User: The target is the MmcQ/YjbR family DNA-binding protein from Stomatobaculum longum.

Target sequence: MTRQELFVLAQQKYGTAPEYPWQDDNAVLRRKDNEKWYAVVLKVAASKLGLTETGEIELLNVKCDPVLLASLRTQAGYFPAYHMNKEKWLSVCLGAPALDAAIADLLALSYELTGPKKRG

Starting binder: MSPVERVLADADAFLRSGEGASEEEIDEQMRRFKRSLAALRPLVANLDQLEEAEQRLLRFRRRARRQ

A model of the two together, with the target as the first chain:
Amino acid sequence: MTRQELFVLAQQKYGTAPEYPWQDDNAVLRRKDNEKWYAVVLKVAASKLGLTETGEIELLNVKCDPVLLASLRTQAGYFPAYHMNKEKWLSVCLGAPALDAAIADLLALSYELTGPKKRG
Amino acid sequence: MSPVERVLADADAFLRSGEGASEEEIDEQMRRFKRSLAALRPLVANLDQLEEAEQRLLRFRRRARRQ
Repeated sequence: MTRQELFVLAQQKYGTAPEYPWQDDNAVLRRKDNEKWYAVVLKVAASKLGLTETGEIELLNVKCDPVLLASLRTQAGYFPAYHMNKEKWLSVCLGAPALDAAIADLLALSYELTGPKKRG
Repeated sequence: MSPVERVLADADAFLRSGEGASEEEIDEQMRRFKRSLAALRPLVANLDQLEEAEQRLLRFRRRARRQ
């Protein structure tokens, strides 16, 4: 799933467009109702992830429950959250079509987990 | 005190002392916070600290507008 495909999906499902709070290509998707971040897209030098590739890759950061987070973060295409709280967020690599279904499911989970609380 | 801690402390101080604040004062504090985000990004370990600070300001503005 590419960054562009992710943003199309987010617009279609949640009616949200990317924001760029740091004046660069790093992007935030936030809920319309409470303005919480449910996705953060960061460009990362591949060397910072211990990869032998040159250049940058794109990581999608999503909120994830602790059990799923612990299971996924050691699997291919997943990383401990980059520049986010590693106890609450998970990084998944963009640009690989094999992860499309997983990314859609993780995005939906993060959107649910960032939803408003009734007593809040 | 780190720059991130200073920004969060300034926002927290405003929330404690701003109960009589006008919409203009709240909006100015929001602009100050947003202007700081680019400078703070390379200095923070966890970007969600910035989201939490913004959420505190947003909740304050929503409460002020209900009056």

Advisor: All structures and changes in binding described here are predictions, not measurements.

User: What do the binder edits L37V and N46G do?

Advisor: L37, in helix 2, grazes the target's P21 and W22, while N46, in the following loop, rests on target M84. Predicted affinity is higher, so this mutant becomes the parent sequence. V37 packs against target W22, and G46 forms a backbone-to-backbone hydrogen bond with target H83. Binder L43 also settles against the target's W22 and N26, and binder R41 trades packing on W22 for a hydrogen bond to its backbone. Glycine's flexibility may help the loop fit, though neither edit is tested alone.

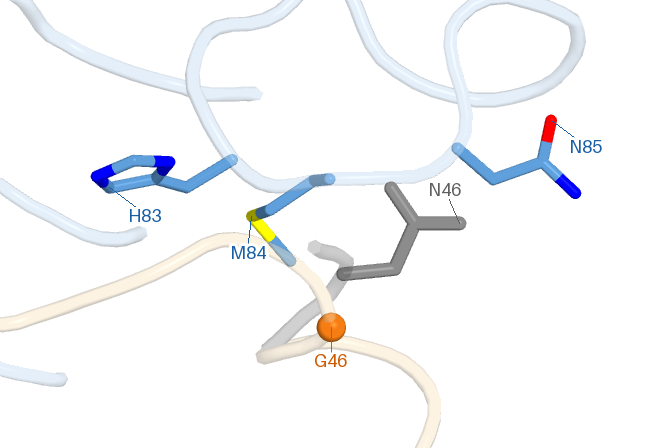
N46G beside target H83, M84 and N85, with the old side chain gray, the new one orange and target residues blue. Only one of the repeated predictions is pictured each time, with dashes for its possible hydrogen bonds; only those that persist from model to model count as bonds in the text.

User: What about E51I with Q55T?

Advisor: Both sit in helix 3. E51 lies against target W37 and hydrogen-bonds to its backbone; Q55 bonds to the backbone of target N34 and E35 and leans on K36. The mutant scores far below the parent sequence, with no reliable binding position. Isoleucine's side chain cannot hydrogen-bond, and threonine is probably too short to replace glutamine.

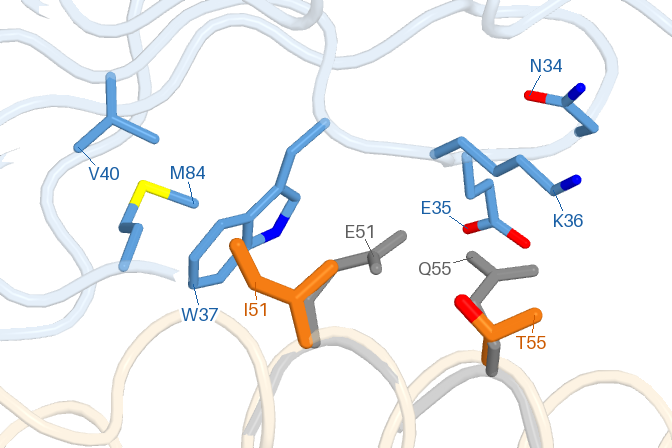
Q55T and E51I overlaid on the parent's pose, near target N34, E35, K36 and W37.

User: And A45L with D48N?

Advisor: The backbone of loop residue A45 hydrogen-bonds to target H83. D48, in helix 3, touches the target's M84 and N85 and bonds to the N85 backbone. The pair is computed to be strongly unfavorable, and the binder's placement becomes uncertain. Leucine may crowd the loop, or neutral asparagine may accept the hydrogen bond less well.

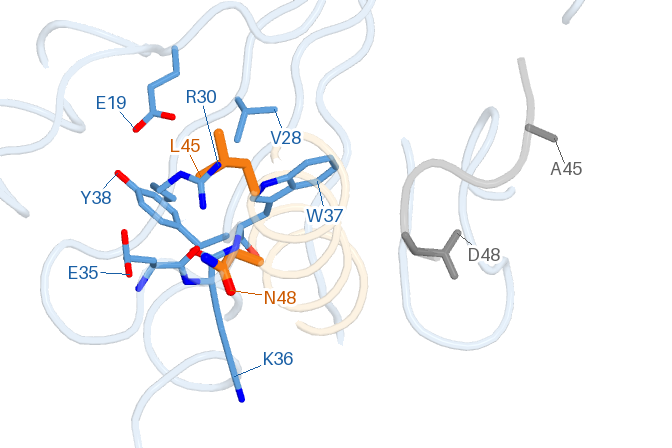
D48N and A45L overlaid on the parent's pose, with target residues including R30, E35, K36 and W37.

User: How do L40D and E51P fare?

Advisor: L40, in the loop, only brushes target W22, while E51 holds the backbone of target W37. Predicted affinity is much lower, and no dependable complex emerges. Proline removes the hydrogen-bonding side chain and may distort helix 3; aspartate could also disturb the loop's packing.

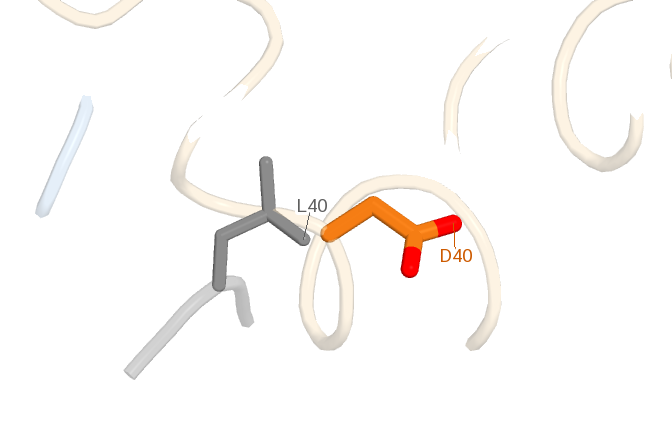
L40D overlaid on the parent's pose, with no target residue close enough to draw.

User: What happens with L43P and L47E?

Advisor: Loop residue L43 touches the target's W22 and N26, and L47, in helix 3, nestles among the target's W22, L42 and H83. Both backbones hydrogen-bond to H83. This mutant falls far below the parent sequence, and its contacts cannot be trusted. A charge in that largely hydrophobic patch is probably costly, and proline may reshape the loop.

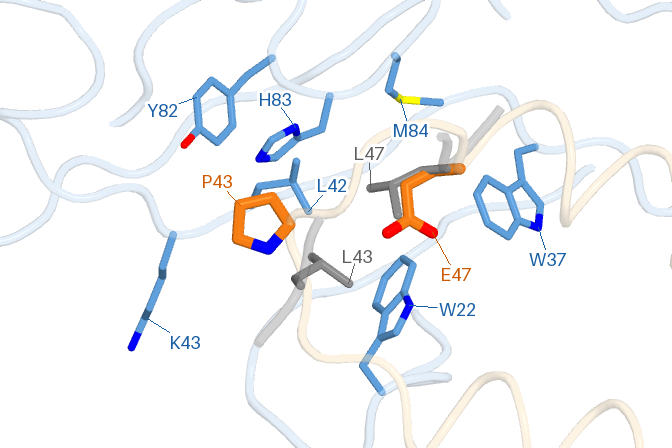
L47E and L43P with target residues including W22, L42 and H83.

User: What about V37I and E51L?

Advisor: V37 rests on target W22, and E51 on target W37. The combination is computed to be highly unfavorable, leaving the binding geometry unresolved. Isoleucine adds little bulk, so losing glutamate's hydrogen bond seems the likelier cause, although the edits are not separated.

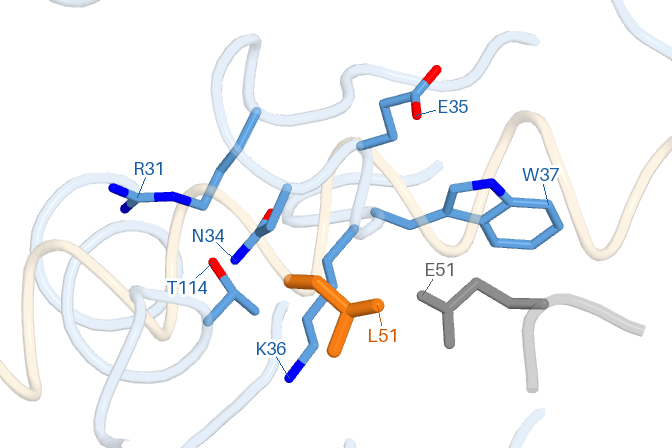
E51L overlaid on the parent's pose, near target E35, K36 and W37.

User: How does Q55A with R62E compare?

Advisor: Q55 reaches the backbone of target N34 and E35, and R62, farther along helix 3, forms a salt bridge with that same E35. Predicted affinity drops sharply, with no convincing placement. Alanine cannot make glutamine's hydrogen bonds, and the new glutamate may repel target E35.

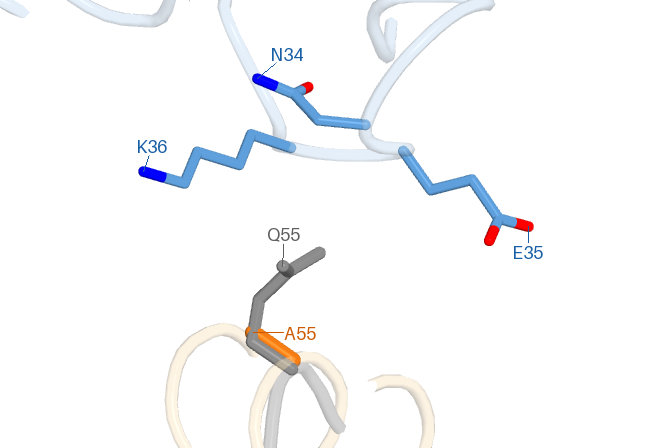
Q55A overlaid on the parent's pose, beside target N34, E35 and K36.

User: And A45M with R62Y?

Advisor: A45 bonds through its backbone to target H83, while R62 pairs with target E35. The mutant scores well below the parent sequence, and its interface is unclear. Tyrosine gives up the charge pairing and methionine may fit the loop poorly, but either explanation is tentative.

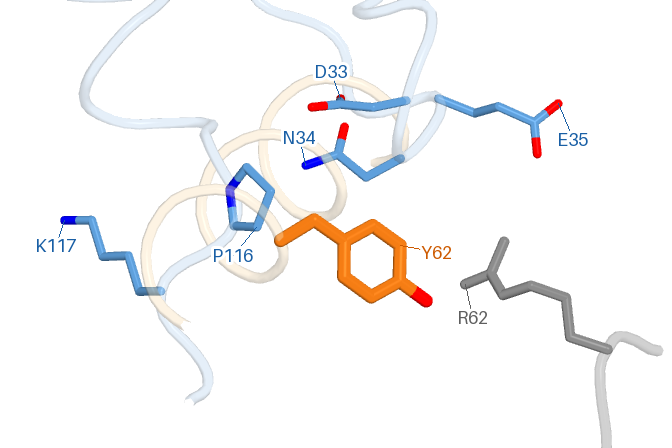
R62Y overlaid on the parent's pose, near target D33, N34 and E35.

User: What do L43Y and E54I do?

Advisor: L43 lies against the target's W22 and N26, and E54, in helix 3, makes a salt bridge with target R30. Together the edits are computed to be very unfavorable, without a credible bound arrangement. Tyrosine may be too bulky for leucine's place, and isoleucine has no charge to offer R30.

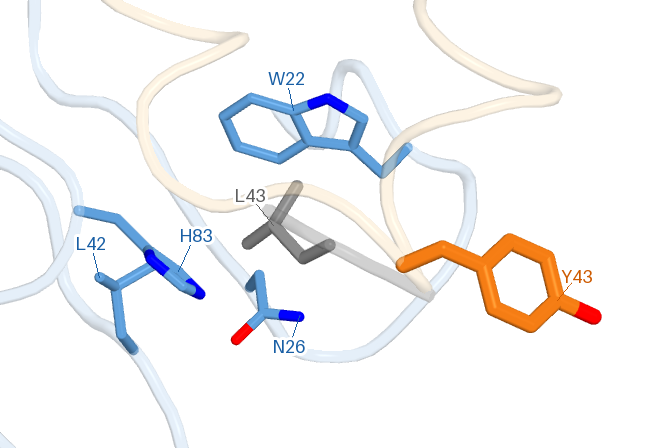
L43Y overlaid on the parent's pose, among target W22, N26, L42 and H83.

User: What about A38F and Q55R?

Advisor: A38, in helix 2, skims the target's P21, W22 and Q23, while Q55 bonds to the target backbone at N34 and E35. Predicted affinity is far lower, and where the binder sits is uncertain. Phenylalanine may lack room, and arginine may suffer near the target's positive R30 and K36.

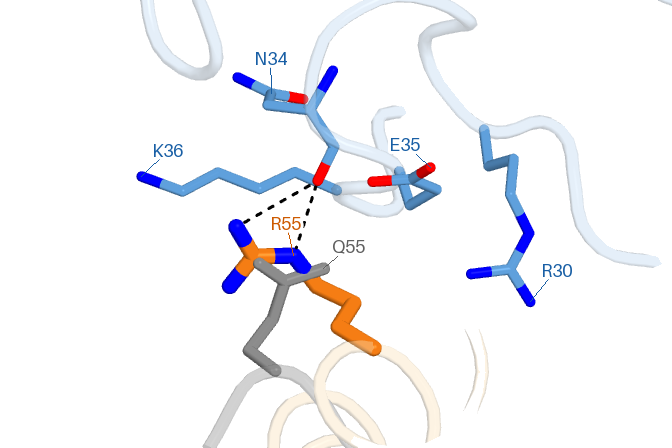
Q55R with target R30, N34, E35 and K36.

User: How do E28R and V44P fare?

Advisor: E28, in helix 2, has no consistent target contact, and loop residue V44 lightly touches target H83. This mutant scores far above the parent sequence and replaces it. R28 still makes no lasting contact, and P44 still only grazes H83. However, binder A45 now packs against H83, while binder R62 loses its salt bridge to target E35. These contacts hardly explain so large a gain. Proline may stiffen the loop in a suitable shape, but the charge reversal could also contribute.

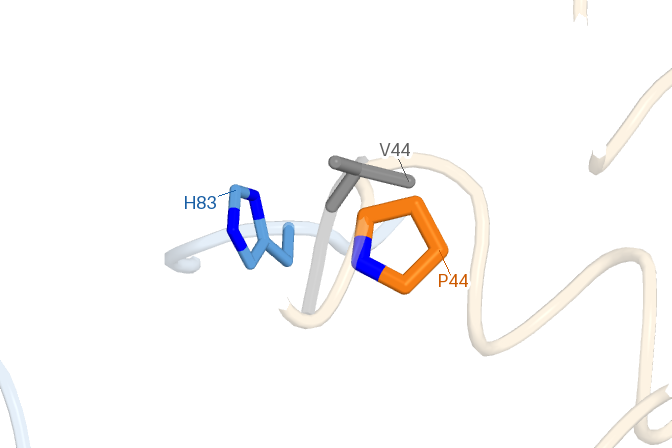
V44P beside target H83.

User: What happens with L43M and L58A?

Advisor: L43 meets the target's W22, N26 and H83, and L58, in helix 3, leans on target E35. Against the new parent sequence, predicted affinity is much lower. M43 keeps the packing and reaches target L42, but loses the backbone hydrogen bond to H83. A58 scarcely reaches E35, and binder Q55 loses its bond to target N34, although binder L47 gains contact with target M84. The added packing apparently cannot repay these losses.

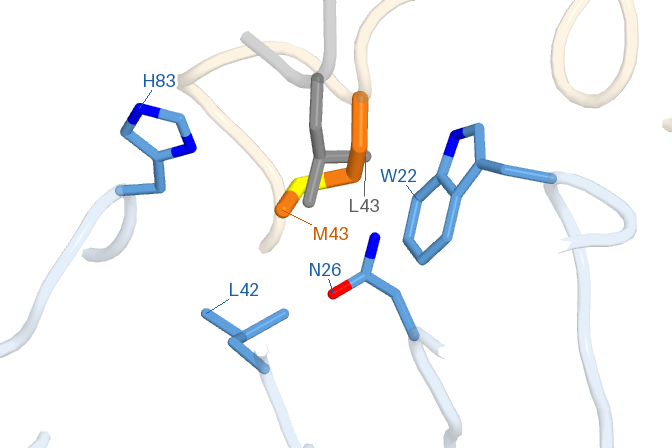
L43M among target W22, N26, L42 and H83.

User: And P44K with D48S?

Advisor: P44 brushes target H83, while D48 sits against the target's M84 and N85, bonding to the latter's backbone. The change is computed to be strongly unfavorable, with no trustworthy complex. Lysine would relax any restraint from proline, and serine may not reach the N85 backbone.

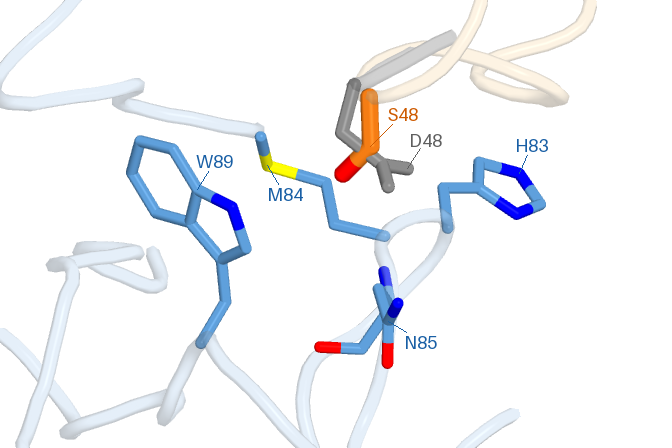
D48S overlaid on the parent's pose, near target H83, M84, N85 and W89.

User: How does V37S with D48P compare?

Advisor: V37 packs against target W22 and, in this parent sequence, also hydrogen-bonds to it through the binder backbone. D48 engages the target's M84 and N85. The mutant scores far below the parent sequence and cannot be placed reliably. Serine probably offers the tryptophan too little hydrophobic surface, and proline cannot reproduce aspartate's hydrogen bond.

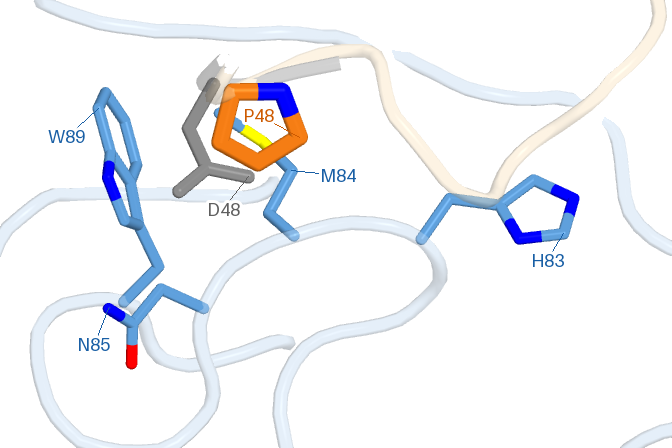
D48P overlaid on the parent's pose, near target H83, M84, N85 and W89.

User: What about L40K and E51I?

Advisor: L40 has only a glancing contact with target W22, whereas E51 both packs and hydrogen-bonds at target W37. Predicted affinity falls steeply, and the new contacts are unresolved. This again suggests a need for glutamate's hydrogen bond, though a charge at binder position 40 may also hurt.

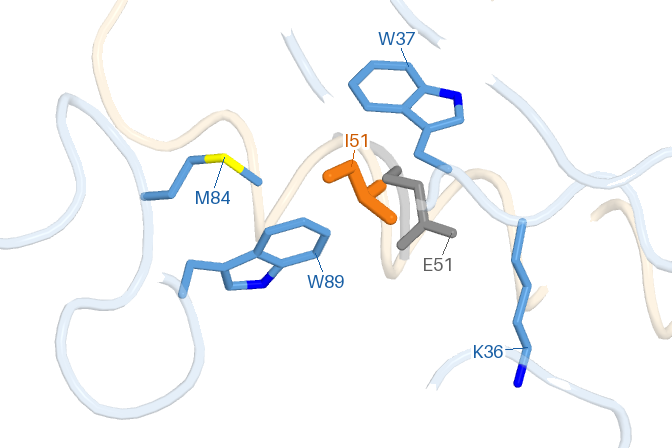
E51I with target K36, W37, M84 and W89.

User: What do A45N and E51L do?

Advisor: A45 rests on target H83 and bonds to it through the binder backbone, while E51 bonds to the backbone of target W37. The pair is computed to be very unfavorable. N45 still touches and hydrogen-bonds to H83. L51 packs against the target's K36, W37 and W89 but makes no hydrogen bond, suggesting that hydrophobic contact is a poor substitute here. Asparagine may share the blame.

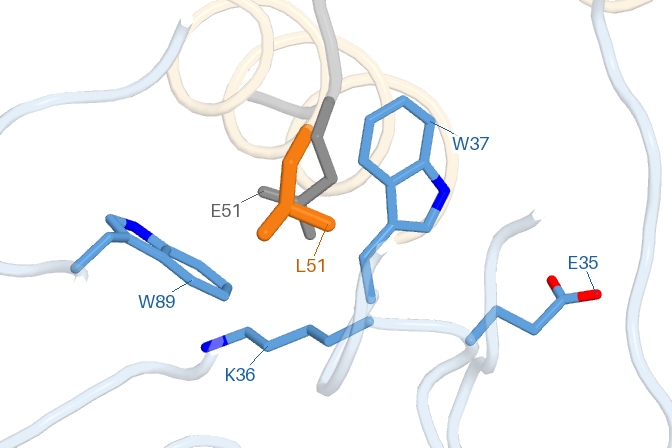
E51L with target E35, K36, W37 and W89.

User: Which design is best overall, and what does this target want from a binder?

Advisor: The best carries L37V, N46G, E28R and V44P, with a confidently modelled interface and predicted affinity far above the start.

Final binder: MSPVERVLADADAFLRSGEGASEEEIDRQMRRFKRSVAALRPLPAGLDQLEEAEQRLLRFRRRARRQ

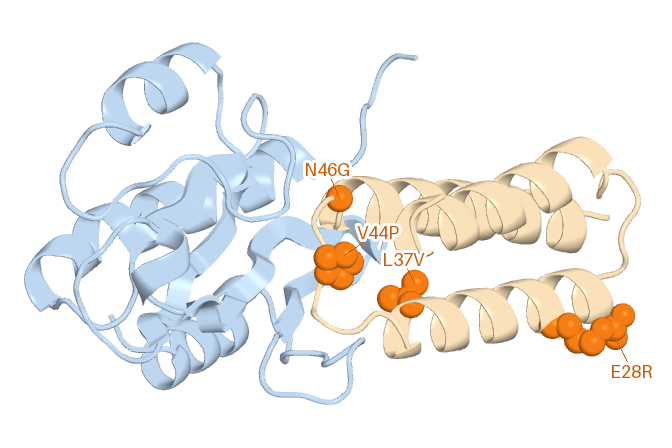
The final complex, with the target pale blue, the binder pale orange and side chains that differ from the start as orange spheres.

The predictions favor modest hydrophobic side chains around target W22, supplied by binder V37, L43 and L47. They also favor a compact binder loop of P44, A45 and G46, within a stretch whose backbone hydrogen-bonds to target H83.

Along helix 3, they favor polar side chains that reach the target's backbone: binder D48 to N85, E51 to W37, and Q55 to N34 and E35. Binder E54 adds a negative charge opposite target R30, and binder L58 packs against target E35. The salt bridge from binder R62 appears dispensable.

Because the edits come in pairs, preferences at single positions remain inferences. On the binder, the predictions argue against replacing D48 or Q55, putting nonpolar residues at 51 or 54, enlarging A38 or A45, exchanging L43, trimming L58, or introducing charge at 40 or 47.